# Shaping a nanobody against ribonuclease VapC

The target is ribonuclease VapC from Planctomycetota: MIVVDASVAAKWLLPEAGEQEAQALLDSEERLAAPESIRIEVAGAVIKRYRSGKLEETDARSRCAFWQSLIDSRLQLFPVEALFDRAMALAFQLKHGLPDCLYLAAAGDIGAGLITADRTLFERGKAVHERITLLAGVDPH

The starting nanobody, numbered sequentially along its chain, is: QVQLVESGGGLVQPGRSLRLSCAASGYTSSFIFFAWYRQAPGKQRELVASILEGRTRNYADSVKGRFTISRDNGKNTVYLQMNSLKPEDTAVYYCNVNFEDYWGQGTQVTVSS

This is the structural model for those sequences.
């Protein structure tokens, strides 16, 4: 089982560097997990594109519906309230944003690896989680 | 590797009909979402119609009531029935699977008198 964060999951819905690597993870036999907050984070990225005029409404609605289907079929989600105290402790320890620390807390709790496309989370998270990996292909070079 | 082959485009007069086909080949773990996009010269590619899990359909406002997306059961072929065609429907039409960055050559639809 591997925890993925919103930076990875967003690539399933939106074209970005590392899209093929994120798709390979989704197509693997690996069980995927995340905090429940990923639901809002990824849908929020789609809504942001709609609000900025980069996606028309019908397209954005279709991407959100696909995201819901992926959550229901491919992700095991963990309640934020079960992770909150550990995530806060990590946010203070690492001086890092609370939403990202939910992913570290989830990975720690279930003893899983964490895959992220966020270099800052990768670099800071190594201090508290051995099995953190930066998604391949996110470097433009 | 997924390959997408669009067909069925052509030159037609306003008010006529066309039926587009998209054959998806290769393997992916799921073909749960199909979409038709179109791109007119000088414009951004826009989603026209989509079908999720073979049943939930969504349409751009500009084509509602005129266009119908459908999928062959158990096959990786998706169709776009286009009725009452208008000059503003003129574009290259592309299909897409699961929002993946794999695109075919598209099929040209031209509506003019």
């Amino acid at each position: 089982m591997i925890v993925v964060d919103a930076s990875v999951a967003a690539k399933w819905l939106l074209p970005e560097a590392g899209e093929q690597e994120a798709q390979a993870l989704l197509d693997s036999e690996e069980r995927l997990a995340a905090p429940e907050s990923i639901r809002i984070e990824v849908a929020g990225a789609v809504i942001k594109r709609y609000r900025s005029g980069k996606l028309e409404e019908t397209d954005a609605r279709s991407r959100c519906a696909f995201w819901q289907s992926l959550i229901d079929s491919r992700l095991q989600l963990f309640p934020v309230e079960a992770l909150f105290d550990r995530a806060m402790a990590l946010a203070f320890q690492l001086k890092h944003g609370l939403p990202d620390c939910l992913y570290l807390a989830a990975a720690g709790d279930i003893g899983a690896g964490l895959i992220t496309a966020d270099r800052t989370l990768f670099e800071r998270g190594k201090a508290v989680h051995e099995r953190i990996t930066l998604l391949a292909g996110v470097d433009p070079h | 590797q997924v390959q997408l082959v669009e067909s069925g485009g052509g030159l037609v007069q306003p008010g006529r009909s066309l039926r587009l086909s998209c054959a998806a080949s290769g393997y992916t773990s799921s073909f749960i979402f199909f979409a038709w996009y179109r791109q007119a010269p000088g414009k951004q590619r826009e989603l026209v119609a989509s079908i999720l899990e073979g049943r939930t359909r969504n349409y751009a406002d500009s084509v509602k009531g005129r266009f119908t997306i459908s999928r062959d059961n158990g096959k990786n072929t998706v169709y776009l029935q286009m009725n009452s065609l208008k000059p503003e429907d003129t574009a290259v039409y592309y299909c897409n699977v699961n929002f993946e960055d794999y695109w075919g050559q598209g099929t040209q639809v031209t509506v003019s008198s």

Every structure and every effect on binding described here is a computed prediction, with no laboratory measurement behind it.

## CDR3 and CDR2

What does changing the binder's glutamate 100 to isoleucine do to the interaction? It tightens the predicted interaction, and this candidate becomes the template, the best design so far and the base for further substitutions. Glu100, in CDR3, hydrogen-bonds to the target's Gln23 and rests against it, whereas Ile100 has no lasting contact. The contacts don't explain the gain, though removing a negative charge near the target's Glu19 may help.

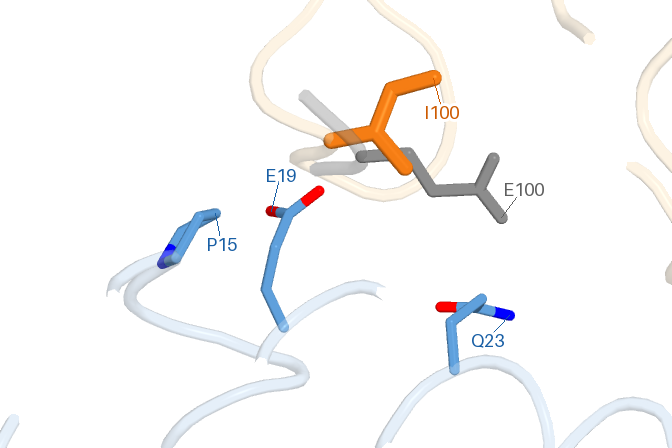
Glutamate 100 to isoleucine, with the old side chain in gray, the new one in orange and the target's Pro15, Glu19 and Gln23 in blue. Here and below, any dashes link polar atoms that lie close in one sampled model; the discussion ignores those that don't recur across predictions.

Would leucine 52 to methionine strengthen the binder's grip? No, the modelled grip weakens, so the template keeps Leu52. This CDR2 leucine lies against the target's Ala65, Phe66 and Ser69. Methionine keeps the first two but loses Ser69, and the binder's neighboring Glu53 loses its hydrogen bond to that serine. A branched side chain may fit this stretch of helix better than a flexible, linear one.

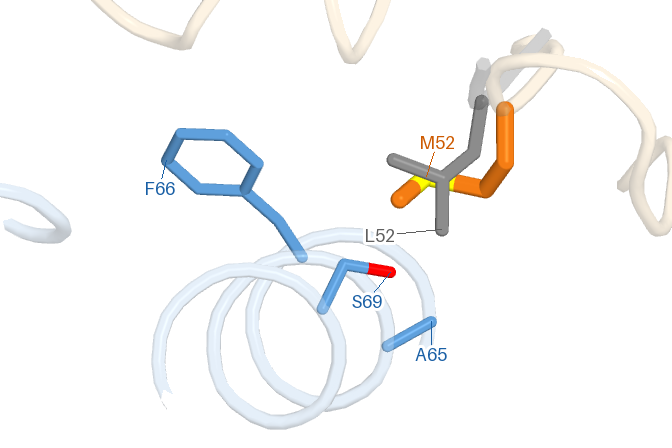
Leucine 52 to methionine, with the target's Ala65, Phe66 and Ser69.

Is serine 50 to tryptophan one to keep, cut or shrug at? Cut it: predicted binding is far worse. The binder's Ser50, in CDR2, hydrogen-bonds to the target's Ser62. With tryptophan there, the nanobody cannot be placed reliably on the target, so there are no new contacts to trust. The large ring system probably lacks room.

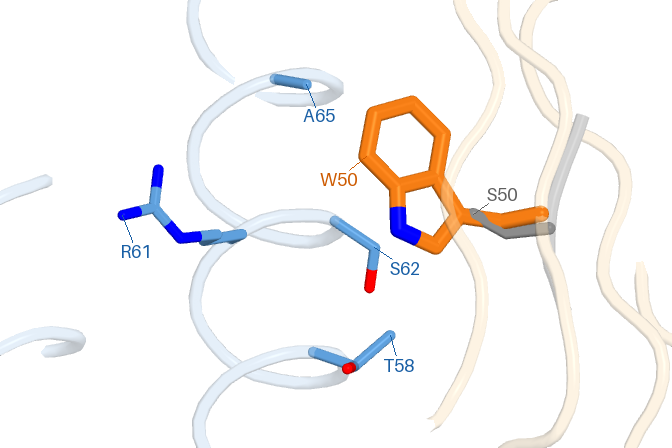
Serine 50 to tryptophan, with the target's Thr58, Arg61, Ser62 and Ala65.

How does tyrosine 59 to glutamine affect the interaction? It loosens the computed interaction sharply and is dropped. Tyr59, in CDR2, only grazes the target's Thr58, and glutamine makes no stable contact. Elsewhere, the binder's framework Tyr37 loses its hydrogen bond and packing with the target's Asp59. The target's Asp27 gains packing from the binder's Tyr27 but loses a hydrogen bond from its Thr28. Tyr59 may therefore support the binding surface indirectly.

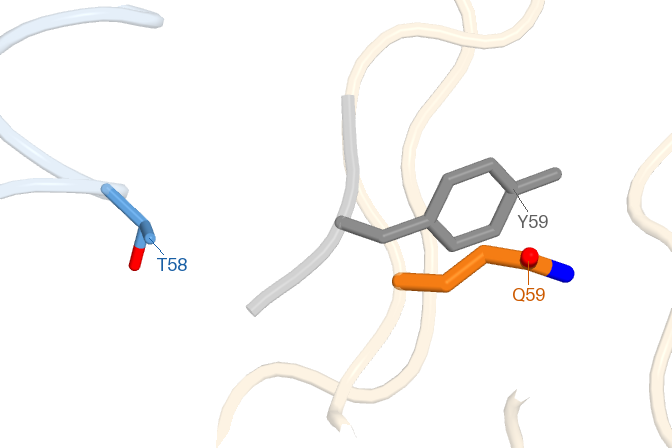
Tyrosine 59 to glutamine, with the target's Thr58.

## Aromatic side chains along the target helix

Does phenylalanine 99 to histidine give a firmer hold? No, the hold is predicted to weaken, and Phe99 stays. This CDR3 ring nestles against the target's Ser62, Arg63 and Phe66. With the smaller, more polar histidine, the nanobody docks differently and residue 99 meets the target's Ala65 instead. Because the whole binder moves, the loss is hard to pin on any one contact.

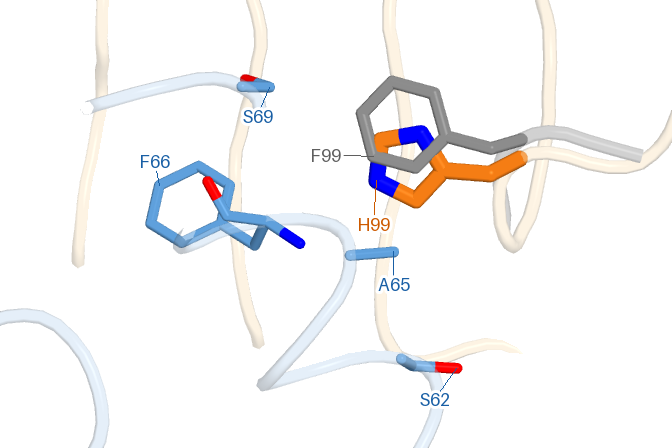
Phenylalanine 99 to histidine, with the old binder laid onto the new pose and the target's Ser62, Ala65, Phe66 and Ser69.

What is the call on phenylalanine 33 to tryptophan? Cut, because modelled binding falls steeply. Phe33, in CDR1, touches the target's Ser62 and Phe66, while tryptophan keeps only Phe66. The binder's Tyr27, Ile32 and Glu53 gain packing against the target's Asp27, Leu70 and Ser69, respectively, but its framework Tyr37 and Leu47 both let go of the target's Asp59. The extra bulk plausibly levers the framework away.

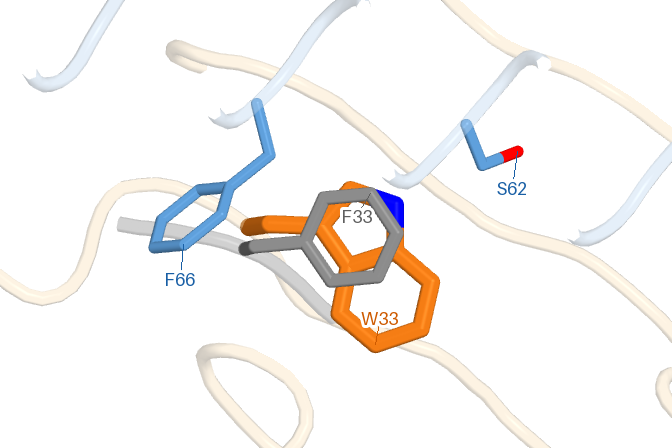
Phenylalanine 33 to tryptophan, with the target's Ser62 and Phe66.

What happens to the interaction with phenylalanine 99 to proline? It loosens in the prediction, leaving the template unchanged. The binder again adopts a different pose, with Pro99 against the target's Thr58 and Arg61 rather than Ser62, Arg63 and Phe66. Proline both removes the aromatic ring and restricts the backbone, so it may reshape CDR3.

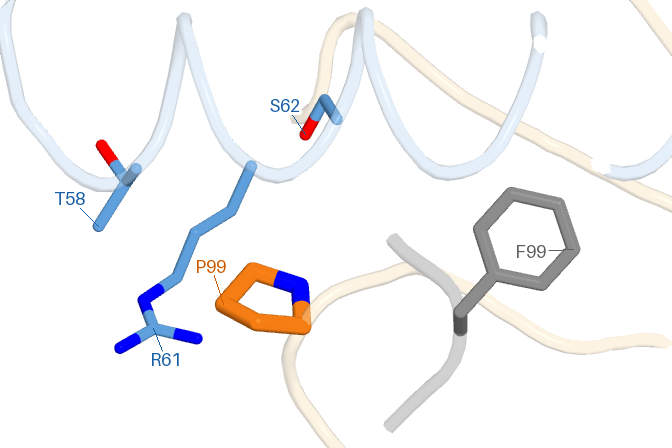
Phenylalanine 99 to proline, with the old binder laid onto the new pose and the target's Thr58, Arg61 and Ser62.

Would tyrosine 59 to histidine improve the grip? No, the expected grip is much weaker, so Tyr59 remains. Histidine packs against and hydrogen-bonds to the target's Thr58, which tyrosine merely brushes, and the backbone of the binder's Asp101 gains a hydrogen bond to the target's Glu19. Yet the binder's Tyr37 parts from the target's Asp59, and its Ser50 stops bonding to the target's Ser62. Both replacements for Tyr59 disturb Tyr37, which suggests a supporting role that extra local contact cannot replace.

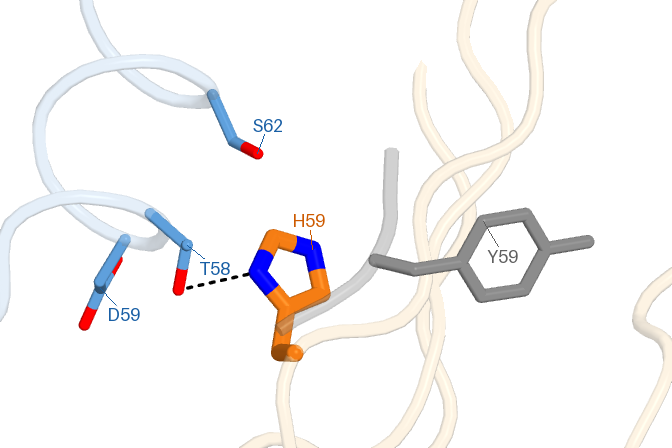
Tyrosine 59 to histidine, with the target's Thr58, Asp59 and Ser62.

## Around the target's Ser62 and Phe66

Should phenylalanine 33 to leucine be kept or cut? Keep it: predicted binding improves, and Leu33 joins Ile100 in the template. Leucine holds on to the target's Phe66 while giving up Ser62, and the binder's Tyr37 gains a hydrogen bond to the target's Arg63. Set beside the tryptophan result, this suggests that a smaller hydrophobic side chain lets the framework settle against the helix.

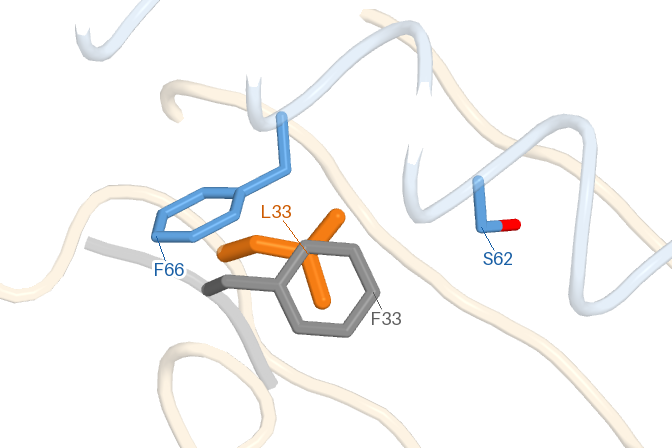
Phenylalanine 33 to leucine, with the target's Ser62 and Phe66.

What does isoleucine 32 to threonine do to binding? It loosens the modelled interaction and is set aside. Ile32, in CDR1, presses on the target's Phe66, which threonine scarcely reaches. The binder's Phe31 picks up contacts with the target's Phe66, Ser69 and Leu70, but its Tyr37 and Glu53 lose their hydrogen bonds to the target's Arg63 and Ser69. The smaller, polar threonine is probably a poorer partner for an aromatic ring.

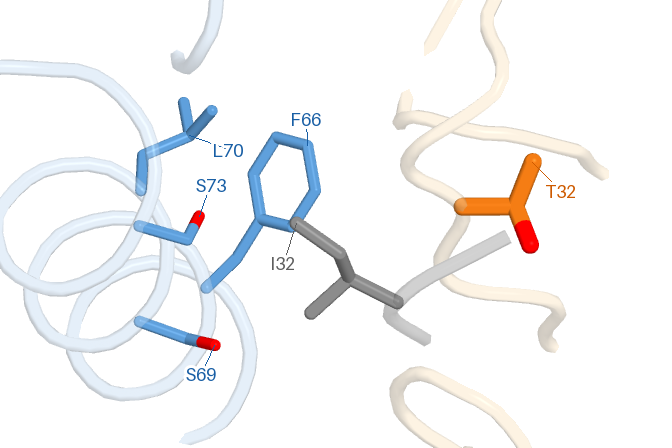
Isoleucine 32 to threonine, with the target's Phe66, Ser69, Leu70 and Ser73.

Does leucine 33 to valine strengthen the hold? No, computed binding stays roughly where it was, and the template retains Leu33. Both side chains sit against the target's Phe66. The position seems content with either branched aliphatic residue, and shrinking it further brings no clear benefit.

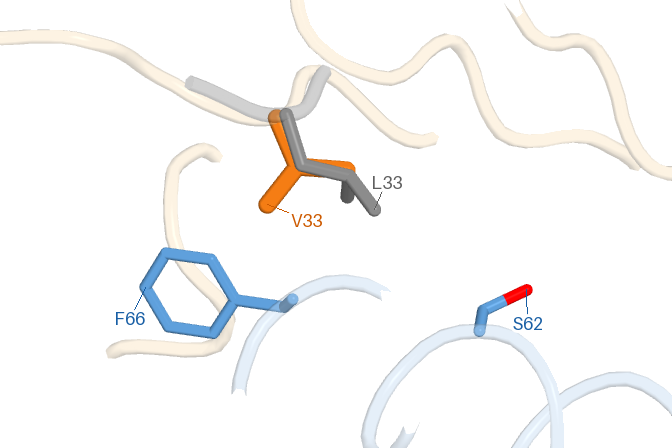
Leucine 33 to valine, with the target's Ser62 and Phe66.

What is the verdict on serine 50 to glycine? Cut, since binding is expected to worsen. Glycine lacks the hydroxyl that bonds to the target's Ser62 and only skims Phe66. The pose shifts, bringing the binder's Thr56 and Asn58 onto Phe66 in place of its Ile32, while its Tyr27 and Tyr37 lose hydrogen bonds to the target's Gln23 and Arg63. With tryptophan also faring badly, this site appears to need something small that can hydrogen-bond.

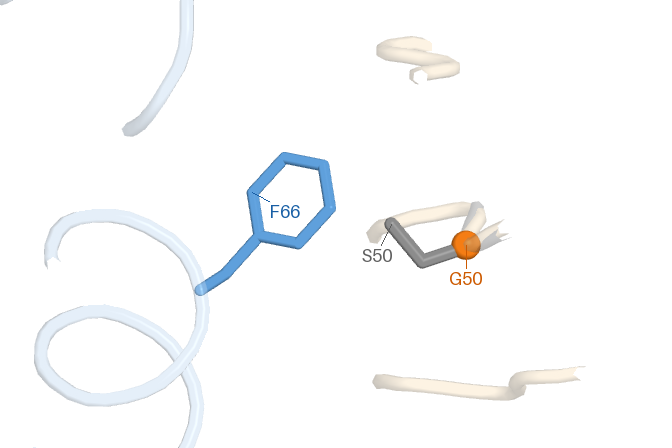
Serine 50 to glycine, with the old binder laid onto the new pose and the target's Phe66.

How does the interaction respond to asparagine 98 to threonine? It is predicted to loosen, so Asn98 stays. This CDR3 asparagine leans on the target's Phe66, whereas threonine meets Ser62 in a different binding pose. Threonine branches close to the backbone and may favor another loop shape, though the contacts alone don't establish that.

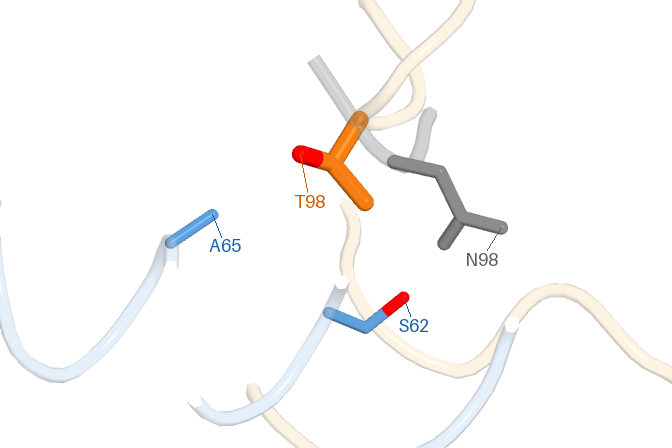
Asparagine 98 to threonine, with the old binder laid onto the new pose and the target's Ser62 and Ala65.

## Across the binding loops

Would serine 29 to arginine tighten the grip? No, modelled binding is about the same, and the template keeps Ser29. This CDR1 serine hydrogen-bonds to the target's Asp27, while arginine bonds to that residue's backbone and lies against it. Meanwhile, the binder's Glu53 loses its hydrogen bond to the target's Ser69, and the binder's Asn58 loses those to the target's Thr58 and Ser62. Gains and losses may cancel.

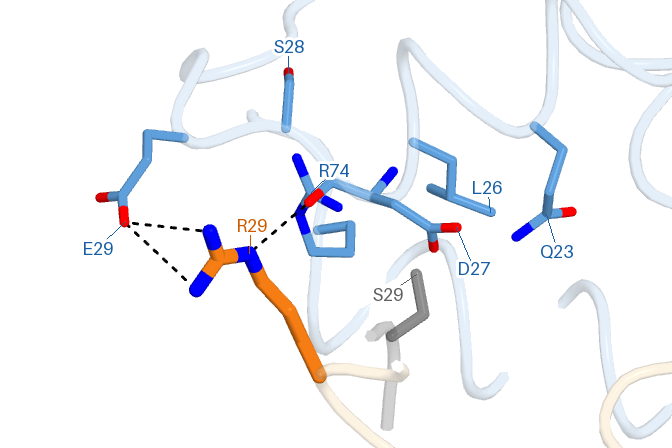
Serine 29 to arginine, with the target's Gln23, Leu26, Asp27, Ser28, Glu29 and Arg74.

Is phenylalanine 99 to glycine a keep, a cut or a toss-up? A toss-up: predicted binding is flat, and Phe99 remains. The ring's packing against the target's Ser62, Arg63 and Phe66 gives way to a faint touch on Ala65 in a different pose. The contacts don't explain why glycine holds level where histidine and proline fall back, but the result cautions against calling the ring indispensable.

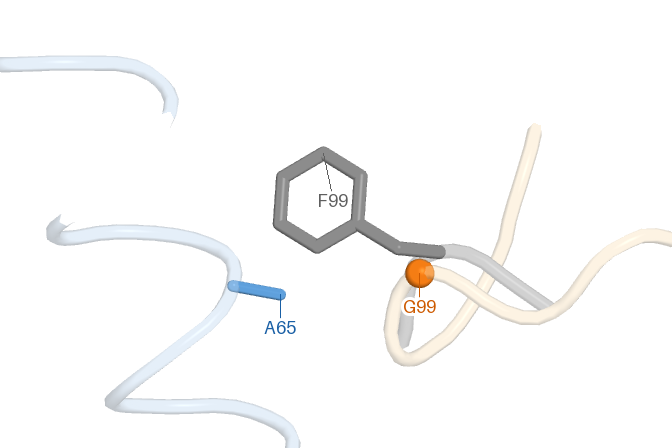
Phenylalanine 99 to glycine, with the old binder laid onto the new pose and the target's Ala65.

What does serine 30 to threonine do to the interaction? Nothing notable: the computed interaction holds, and the substitution is not carried forward. Neither side chain at this CDR1 position keeps in contact with the target, so the added methyl group probably has little to act on.

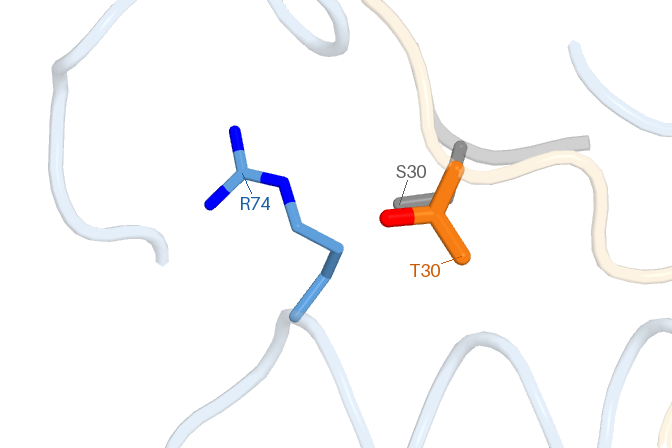
Serine 30 to threonine, with the target's Arg74.

Would asparagine 58 to aspartate strengthen the binder's grip? Yes, predicted binding strengthens, and this candidate becomes the template. Asn58, in CDR2, hydrogen-bonds to the target's Ser62 and the backbone of its Thr58. Aspartate instead rests against Thr58 and forms a salt bridge with the target's Arg61, while the binder's Leu33 gains contact with Ser62. Adding a complementary charge without adding bulk likely helps, even though the binder's positive Lys64 now also lies near Arg61.

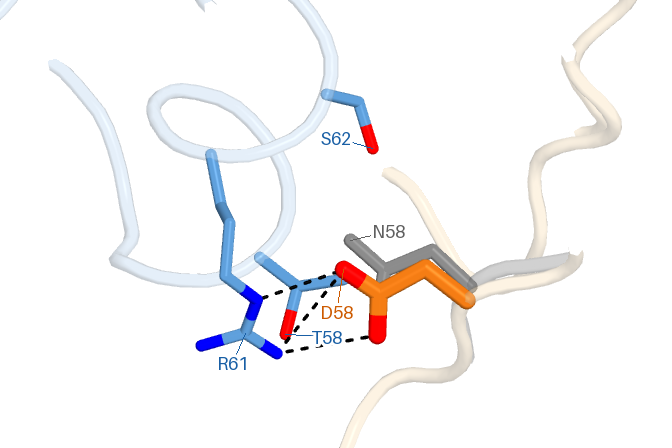
Asparagine 58 to aspartate, with the target's Thr58, Arg61 and Ser62.

## The whole interface

The best design combines glutamate 100 to isoleucine, phenylalanine 33 to leucine and asparagine 58 to aspartate. It is predicted to bind far better than the starting nanobody, and its interface is modelled with confidence.

Its sequence is: QVQLVESGGGLVQPGRSLRLSCAASGYTSSFILFAWYRQAPGKQRELVASILEGRTRDYADSVKGRFTISRDNGKNTVYLQMNSLKPEDTAVYYCNVNFIDYWGQGTQVTVSS

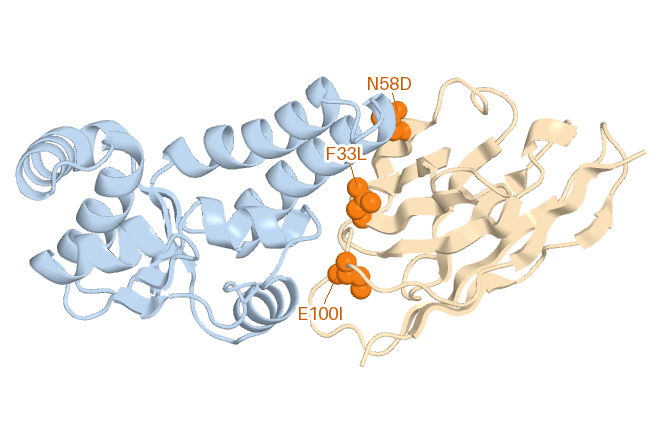
The final complex, with the target in pale blue, the binder in pale orange and the side chains that differ from the start as orange spheres.

The predictions favor a binder that covers the target's Phe66 with moderately sized hydrophobic side chains: isoleucine at binder position 32 and leucine or valine at 33, with Leu52 alongside on the target's Ala65. The binder's Asn98 and Phe99 also meet Phe66 and appear to set the pose. Every replacement tried at either changes the docking, although glycine at 99 carries no clear predicted cost.

Along the same helix, the predictions favor matched polar partners: the binder's Ser50 for the target's Ser62, its Asp58 for the target's Arg61, and its framework Tyr37 for the target's Asp59 and Arg63. Every candidate seen to lose the link between Tyr37 and Asp59 fares far worse, though other contacts change too. Tyrosine is preferred at binder position 59 despite little direct contact, and isoleucine beats glutamate at 100.

The substitutions to avoid, on these predictions, are tryptophan at binder positions 33 or 50, glycine at 50, threonine at 32 or 98, methionine at 52, histidine or proline at 99, and those that win a local contact at the expense of the framework's hold on the target's Asp59.